The target was a GNAT family acetyltransferase from Abiotrophia, possibly just one domain of it: MTITFREITSDNYSQVLNLKITPEQEAAKFVSPVVRSLADAWFYREEGITYPKAIYSDEDLVGFIMYELDPEEQHVFVWRFLIDQAFQGRGYGRQTIEAVVEMAKQQTQMTKVVADYVDGNEPMKKILLGLGFEETGFDQAINEHIMVYQL

The starting design was a 69-residue minibinder: SPRDRRSRLLRELLEGSEDALFEAYYDAFRDDADDEEDREVLRRARGSGANSLYRLLVAAVEAWFRRQR

In silico complex, binder last:
């Protein structure tokens, strides 16, 4: 099973906006609503480093990711990430972070991949630790553990 | 820095100011507006009797993808 990242376009953005996480994840505020993430990508668009993408498994839309390619920090940063509730528990989350790491290895100026998770998001914690990310800090303003994969 | 950007937005939300977040997005969309459809979005965002952050965010996203064709 292989996932791909596709552009979000006039043809698919409505479907992307309809992606849902579980009620429990929503109540815990583990990830912003997709509409907020896309609006943030628009809001910061002139910086030119933010990449909102749709996640597909074959022809199924299974999730959303927004990452930054930051040449000043020399990192790939996973800013927002979710798998639709109907597709959770199938390994798509792990495969997505693997795909980000592989993409980052092809970026000649990047030194690390940074991904954070909200305190209590155990599924995300397990994915990151299992893929070799290490905790380097905690951001109290946003209640997130800061995880880094060195390239 | 992506963290500074996220902290800024989260702090505004924690201050209980959906109004401040609405005004930031409203101003940014107004400054980006370039046709009557965009101006109608702005009128609806305030003039509905329900200033809705959600409606403004959807409208900004829809205008963004409409213009990229």
């Amino acid at each position: 099973m292989t996932i791909t990242f596709r552009e979000i376009t006039s043809d698919n953005y409505s479907q992307v906006l309809n992606l849902k996480i579980t009620p429990e994840q929503e109540a815990a505020k583990f990830v912003s609503p997709v509409v907020r993430s896309l609006a943030d990508a628009w809001f910061y668009r002139e910086e030119g480093i933010t990449y909102p993408k749709a996640i597909y498994s074959d022809e199924d839309l299974v999730g959303f990711i927004m990452y930054e390619l930051d040449p000043e920090e020399q990192h790939v940063f996973v800013w927002r990430f979710l798998i639709d509730q109907a597709f959770q528990g199938r390994g798509y989350g792990r495969q997505t972070i693997e795909a980000v790491v592989e993409m980052a290895k092809q970026q000649t100026q990047m030194t690390k991949v940074v991904a954070d998770y909200v305190d209590g998001n155990e599924p995300m914690k397990k994915i990151l630790l299992g893929l070799g990310f290490e905790e380097t800090g905690f951001d109290q303003a946003i209640n997130e553990h800061i995880m880094v994969y060195q390239l | 820095s992506p963290r500074d950007r996220r902290s800024r937005l989260l702090r505004e939300l924690l201050e209980g100011s959906e109004d401040a977040l609405f005004e930031a997005y409203y101003d940014a969309f107004r400054d980006d507006a370039d046709d009557e459809e965009d101006r109608e979005v702005l009128r609806r965002a305030r003039g509905s009797g329900a200033n809705s952050l959600y409606r403004l965010l959807v409208a900004a996203v829809e205008a963004w993808f409409r213009r990229q064709r």

The site centered on a target helix carrying Val35, Ala39, Asp40, Trp42 and Phe43. The binder's second and fourth helices lay against it, while its first helix reached toward the target's Trp79. All structures and binding effects here were computed, not measured, and may be mistaken. Each round swapped one or more binder residues in the parent sequence, the best design up to that point.

## Round 1: Y25M

With Y25M, the modelled interface deteriorated sharply. Tyr25, on the binder's second helix, had packed against the target's Ala39, Trp42 and Phe43 and hydrogen-bonded to Asp40. The methionine version could not be placed on the target with confidence. A flexible chain was probably a poor substitute for a flat, rigid ring.

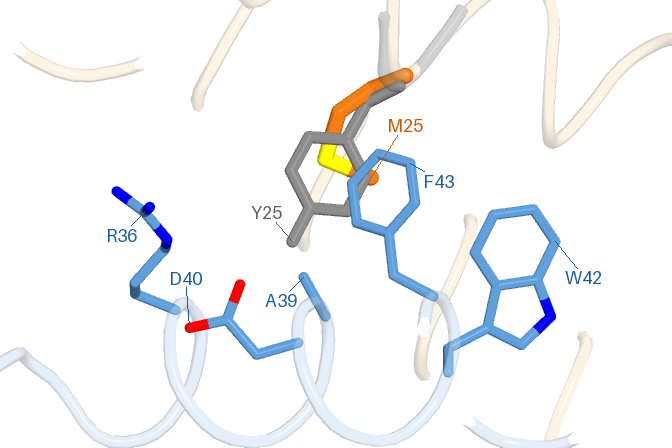
Y25M beside the target's Ala39, Asp40, Trp42 and Phe43, with the old side chain gray, the new one orange and target residues blue. Here and below, any dashes link polar atoms that lie close in one sampled model; the text goes by what most predictions agree on, which may be fewer bonds.

## Round 2: R8V/L9A/Y25W

The triple swap R8V/L9A/Y25W ranked far lower. Again, no reliable binding arrangement emerged. On the binder's first helix, Arg8 had made no lasting contact and Leu9 had only grazed the target's Tyr44. Tryptophan may have been too bulky for the space Tyr25 filled, though the three effects could not be separated.

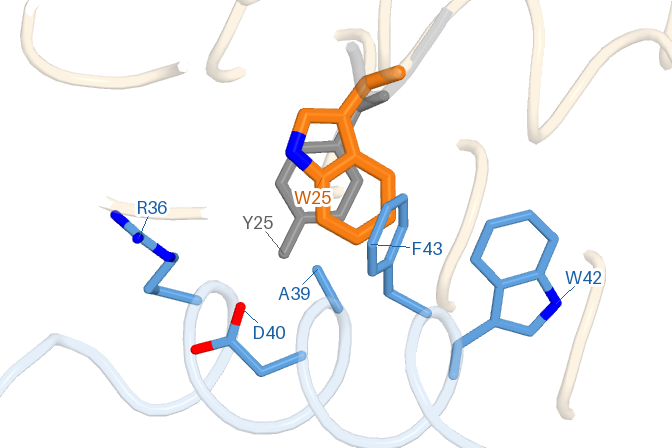
Y25W with the target's Ala39, Asp40, Trp42 and Phe43.

## Round 3: L13W

L13W, in the first helix, was expected to enhance affinity, and it became the parent sequence. Neither leucine nor tryptophan touched the target consistently in this comparison. Elsewhere, the binder's Ala24 gained contact with the target's Phe43, while binder Leu57 lost Val35. These small shifts offered no clear explanation for the gain.

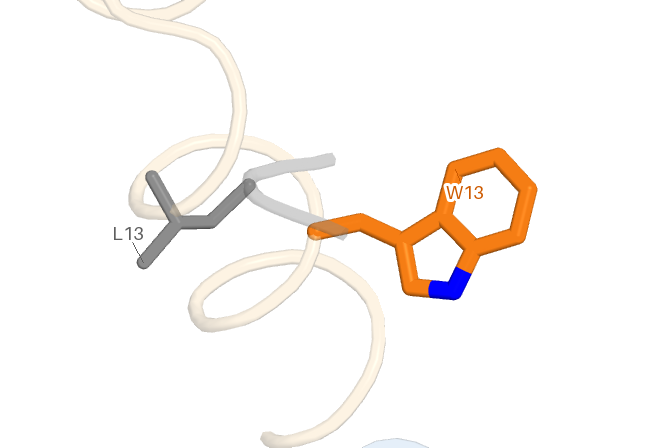
L13W, with the old binder laid onto the new pose and no target residue near enough to draw.

## Round 4: A28F

A28F made the design much less likely to bind, by the model. Ala28, on the binder's second helix, had nestled against the target's Trp42 and Phe43; phenylalanine kept only Phe43. The binder's Leu9, Trp13 and Tyr25 picked up contacts with the target's Arg36, but Ala24 lost Phe43, and Tyr25 lost Ala39 and Trp42. The ring seemed to wedge apart surfaces that a methyl group had let meet.

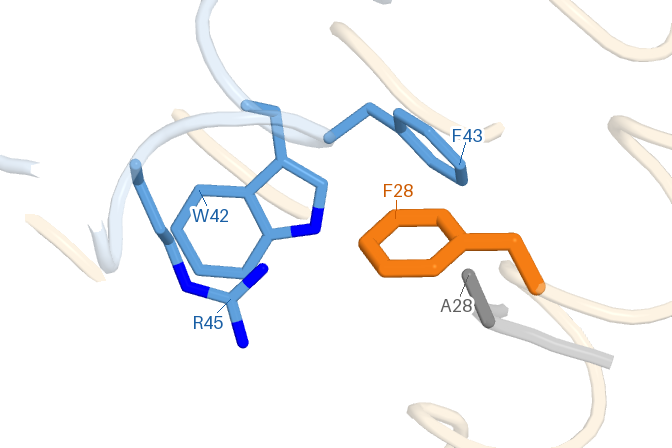
A28F next to the target's Trp42, Phe43 and Arg45.

## Round 5: F29L

The ranking hardly moved with F29L, and the parent sequence stayed. Leucine packed on the target's Trp42 just as phenylalanine had, with minor contact changes along the binder's fourth helix. This second-helix position apparently needed a hydrophobic surface, but not necessarily an aromatic one.

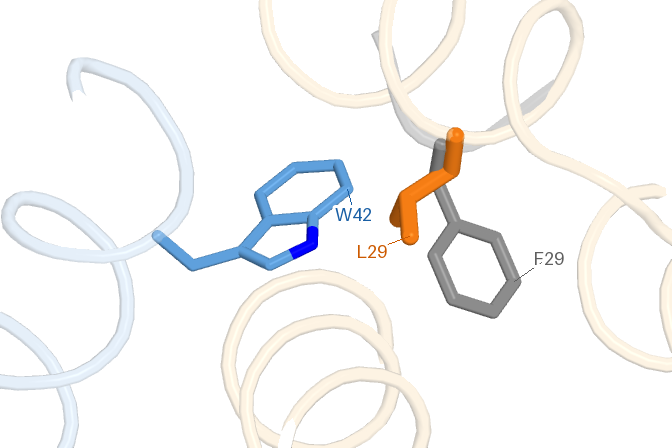
F29L against the target's Trp42.

## Round 6: Y54F

Y54F gave a far poorer predicted binder. Both rings, on the binder's fourth helix, packed against the target's Val35, so the contacts did not account for the drop. The swap removed only a hydroxyl, which may have helped by keeping this spot polar.

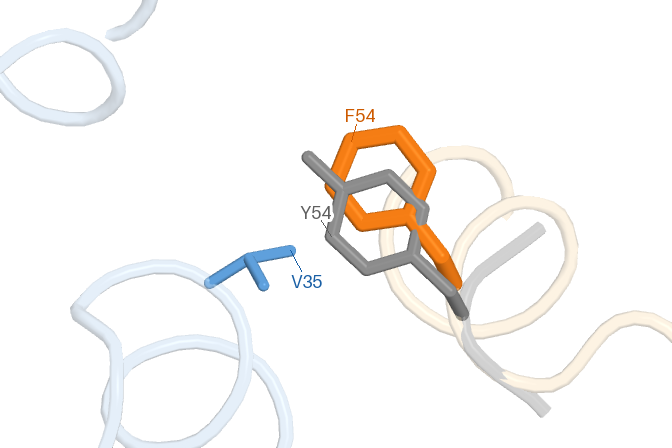
Y54F beside the target's Val35.

## Round 7: E62Y

The modelled interface deteriorated with E62Y. Like the glutamate, the new fourth-helix tyrosine packed on the target's Tyr13. The binder's first helix gained contacts with the target's Arg36, Tyr44 and Trp79, but binder Tyr25 and Ala60 both lost Trp42, and Val58 lost Val35. The larger ring may have nudged the binder off its central packing.

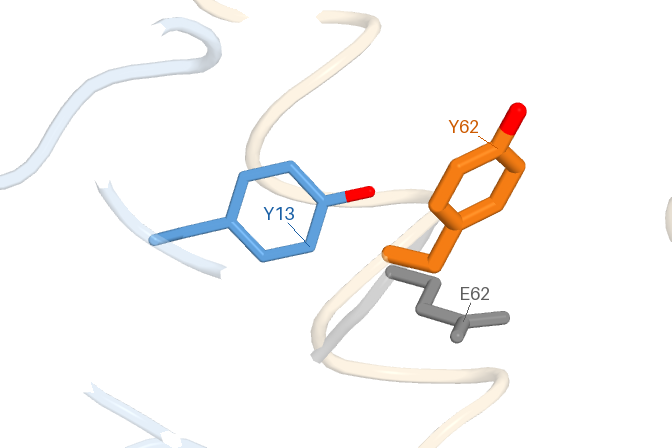
E62Y with the target's Tyr13.

## Round 8: A24G

A24G was expected to reduce affinity substantially. The binder's Ala24 had rested on the target's Phe43, and glycine, lacking a side chain, lost that contact. Glycine also favors helices much less than alanine does, so the swap may have both left a gap and loosened the second helix.

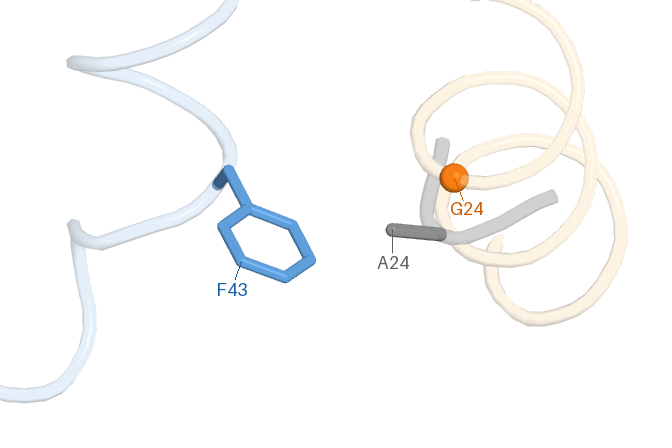
A24G near the target's Phe43.

## Round 9: L57V

L57V ranked well below the parent sequence. Leu57, on the binder's fourth helix, had reached the target's Arg36 and Ala39, whereas valine touched Val35 and Ala39. Valine is shorter and branches close to the backbone, which probably cost it both the reach to Arg36 and some helix stability.

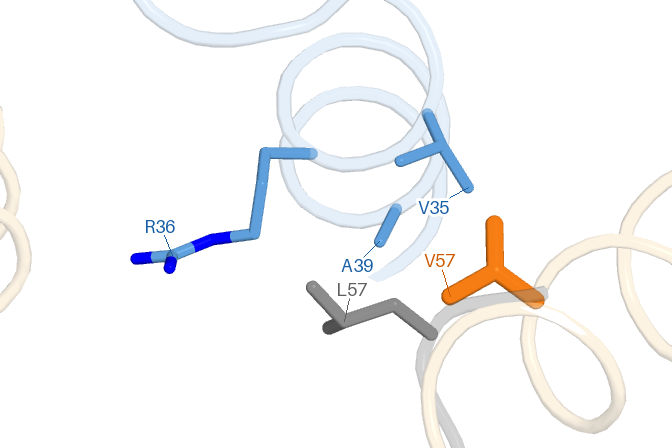
L57V among the target's Val35, Arg36 and Ala39.

## Round 10: S7R/D32Y/D34T

Together, S7R/D32Y/D34T produced a better predicted binder, and all three were carried forward. Ser7 had made no stable contact, but arginine extended from the binder's first helix to form a salt bridge with the target's Asp139. On the second helix, Tyr32 kept the aspartate's contact with the target's Trp42 and traded its salt bridge to Arg45 for packing on that residue. Binder loop position 34 stayed clear of the target. Either the new charge pair or the broader ring could have helped; neither was tested alone.

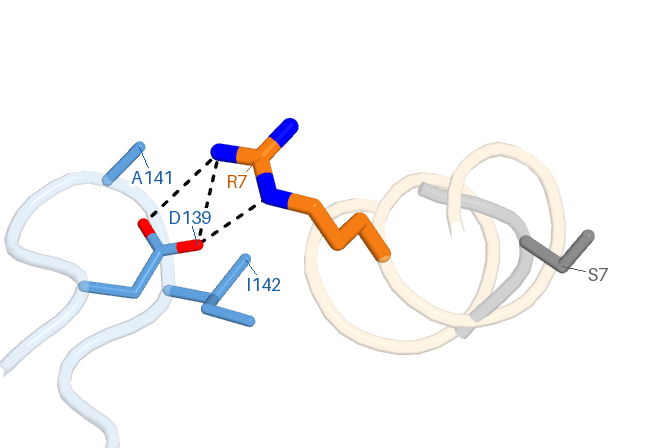
S7R near the target's Asp139, Ala141 and Ile142, with the old binder laid onto the new pose.

## Round 11: R5N

R5N left predicted affinity about the same and was not kept. In the parent sequence, the binder's Arg5 packed on the target's Tyr44 and Trp79 and formed salt bridges with Glu47 and Glu68. Asparagine replaced all this with a hydrogen bond to Glu73, as the binder shifted and its Trp13 lost the target's Pro33. The arginine's contacts were apparently less essential than they looked.

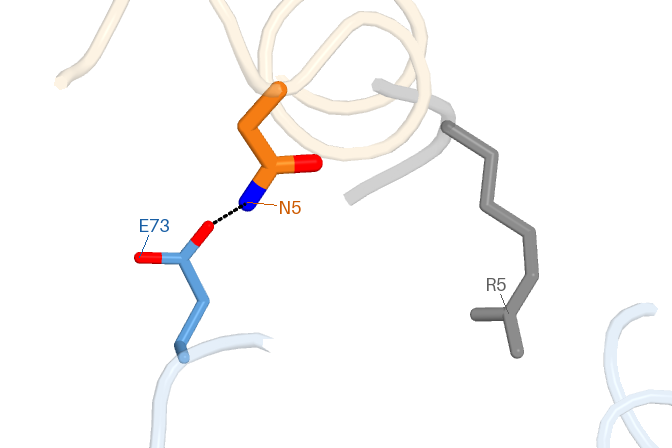
R5N and the target's Glu73, with the old binder laid onto the new pose.

## Round 12: E62P

By the model, binding became far less likely with E62P. The binder's Glu62 had packed on the target's Tyr13, but the proline version settled into no dependable pose. Proline cannot donate a backbone hydrogen bond, and it probably disrupted the fourth helix.

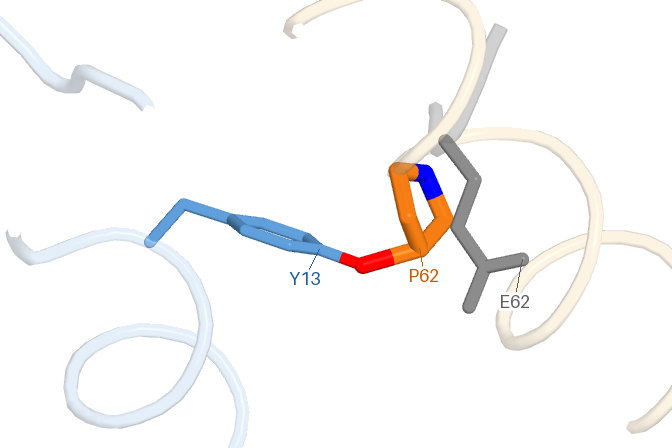
E62P beside the target's Tyr13.

## Round 13: R5V/L10N/A24I

The combination R5V/L10N/A24I ranked lower. The binder's Val5 packed on the target's Phe43 and Tyr44 but lost Trp79 and both salt bridges. Binder Leu10 had lain against the target's Ile142 and Glu144; asparagine left them and hydrogen-bonded to Arg36. Isoleucine at binder position 24 still touched Phe43. All three new residues suit helices less well than those they replaced, but no single swap could be blamed.

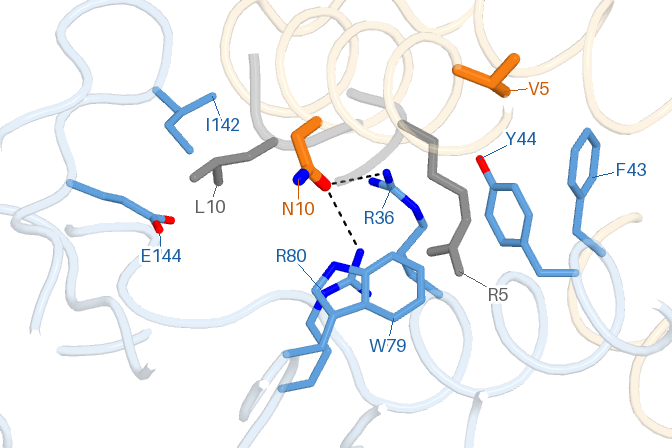
R5V and L10N with the target's Arg36, Phe43, Tyr44, Trp79, Ile142 and Glu144.

## Round 14: L9F/Y25F/Y54D

With L9F/Y25F/Y54D, the modelled interface neither improved nor deteriorated appreciably, so the parent sequence remained. The binder's Phe9 packed on the target's Arg36, giving up leucine's backbone hydrogen bond there and its packing on Tyr44 and Trp79. Binder Phe25 lost the hydrogen bonds to the target's Asp40 but packed on Ala39, Trp42 and Phe43, while binder Asp54 let go of Val35.

The effects may have offset one another. Still, set beside methionine and tryptophan, this suggested that a six-membered ring mattered more at position 25 than the hydroxyl did.

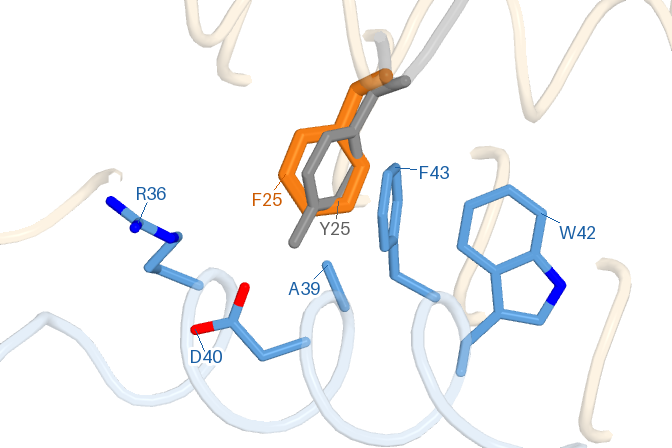
Y25F with the target's Ala39, Asp40, Trp42 and Phe43.

## Round 15: Y32F

Y32F was expected to reduce affinity. Phenylalanine kept the packing on the target's Trp42 and Arg45, and the binder's Trp64 also gained Arg45, so the contacts left the decline unexplained. Tyrosine's polar tip may simply have been better suited to a charged neighbor.

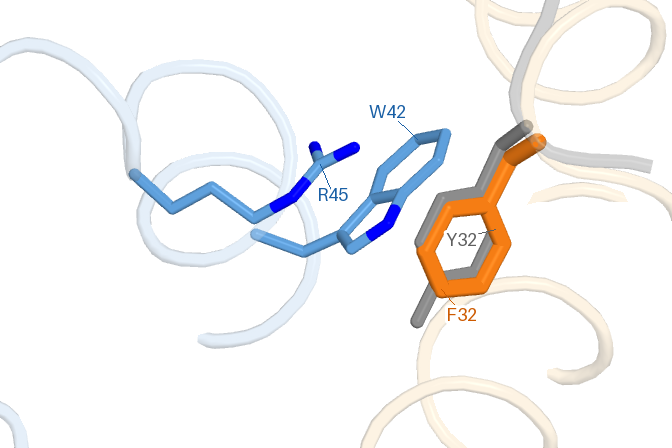
Y32F against the target's Trp42 and Arg45.

## Round 16: L10Q

The modelled interface improved with L10Q, which joined the parent sequence. Glutamine preserved leucine's packing on the target's Ile142 and Glu144 and added a hydrogen bond to Glu144. The binder's Trp13 also gained a hydrogen bond to the backbone of the target's Lys29. One carbon longer than the asparagine of round 13, glutamine seemed able to cover the hydrophobic surface and still offer its amide to the acid.

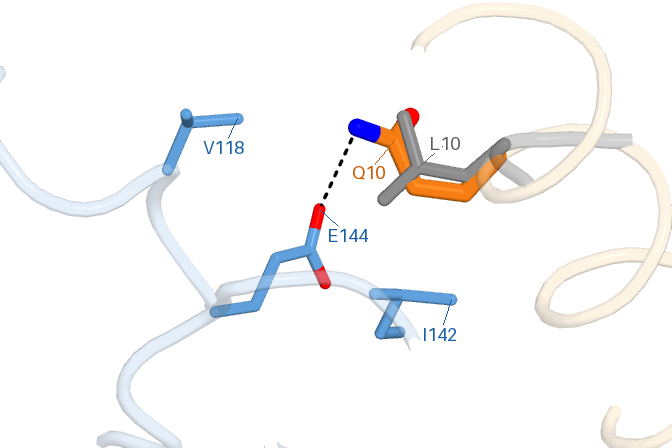
L10Q near the target's Val118, Ile142 and Glu144.

## Round 17: Y54F

Tried on the updated parent sequence, Y54F ranked lower. The ring still packed on the target's Val35, and the binder's Leu14 gained the target's Lys29, so again the contacts gave no reason. Since aspartate had been tolerated here alongside other swaps, polarity may have counted for more than touching Val35.

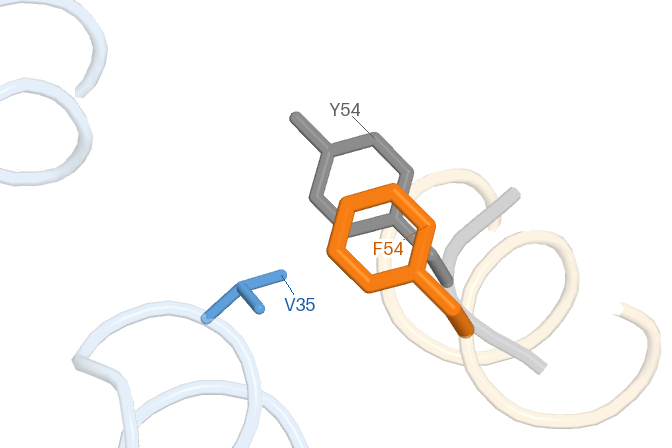
Y54F against the target's Val35.

## The final design

The best design came from round 16 and carried S7R/L10Q/L13W/D32Y/D34T: SPRDRRRRLQREWLEGSEDALFEAYYDAFRDYATDEEDREVLRRARGSGANSLYRLLVAAVEAWFRRQR

It ranked far above the start, with a confidently predicted interface. Its Trp13, initially without a consistent partner, now lay against the target's Lys29, Val31, Ser32, Pro33 and Arg36.

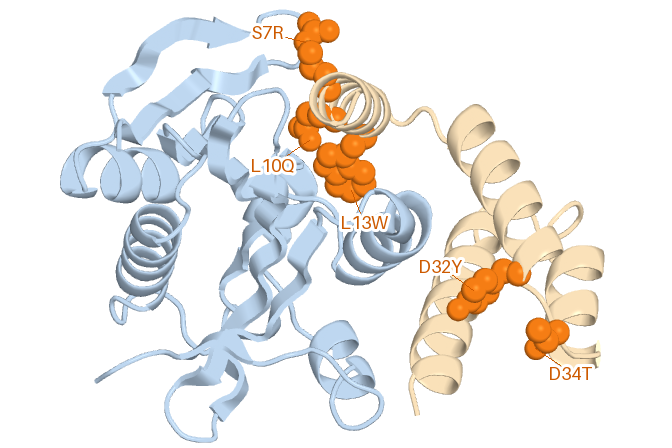
The final complex, with the target pale blue, the binder pale orange and side chains that differ from the start as orange spheres.

## What this target wants

The predictions favored close packing around the target's Ala39, Trp42 and Phe43. On the binder, that meant a tyrosine-sized ring at 25, alanines at 24 and 28, a hydrophobic residue at 29 and leucine at 57. Binder Val61, Trp64 and Phe65 extended this surface, though they were never varied.

Around that core, the model preferred side chains that combined packing with polarity: glutamine at 10, facing the target's Ile142 and Glu144, tryptophan at 13, and tyrosine over phenylalanine at 32 and 54. Arginine at 7, paired with the target's Asp139, belonged to a favorable group of swaps, while arginine at 5 appeared replaceable.

The predictions argued against methionine and possibly tryptophan at 25, a large ring at 28, glycine at 24, valine at 57, and tyrosine or proline at 62. They also warned against judging by contacts alone, since losing a single hydroxyl could lower the ranking even when the ring kept all its partners.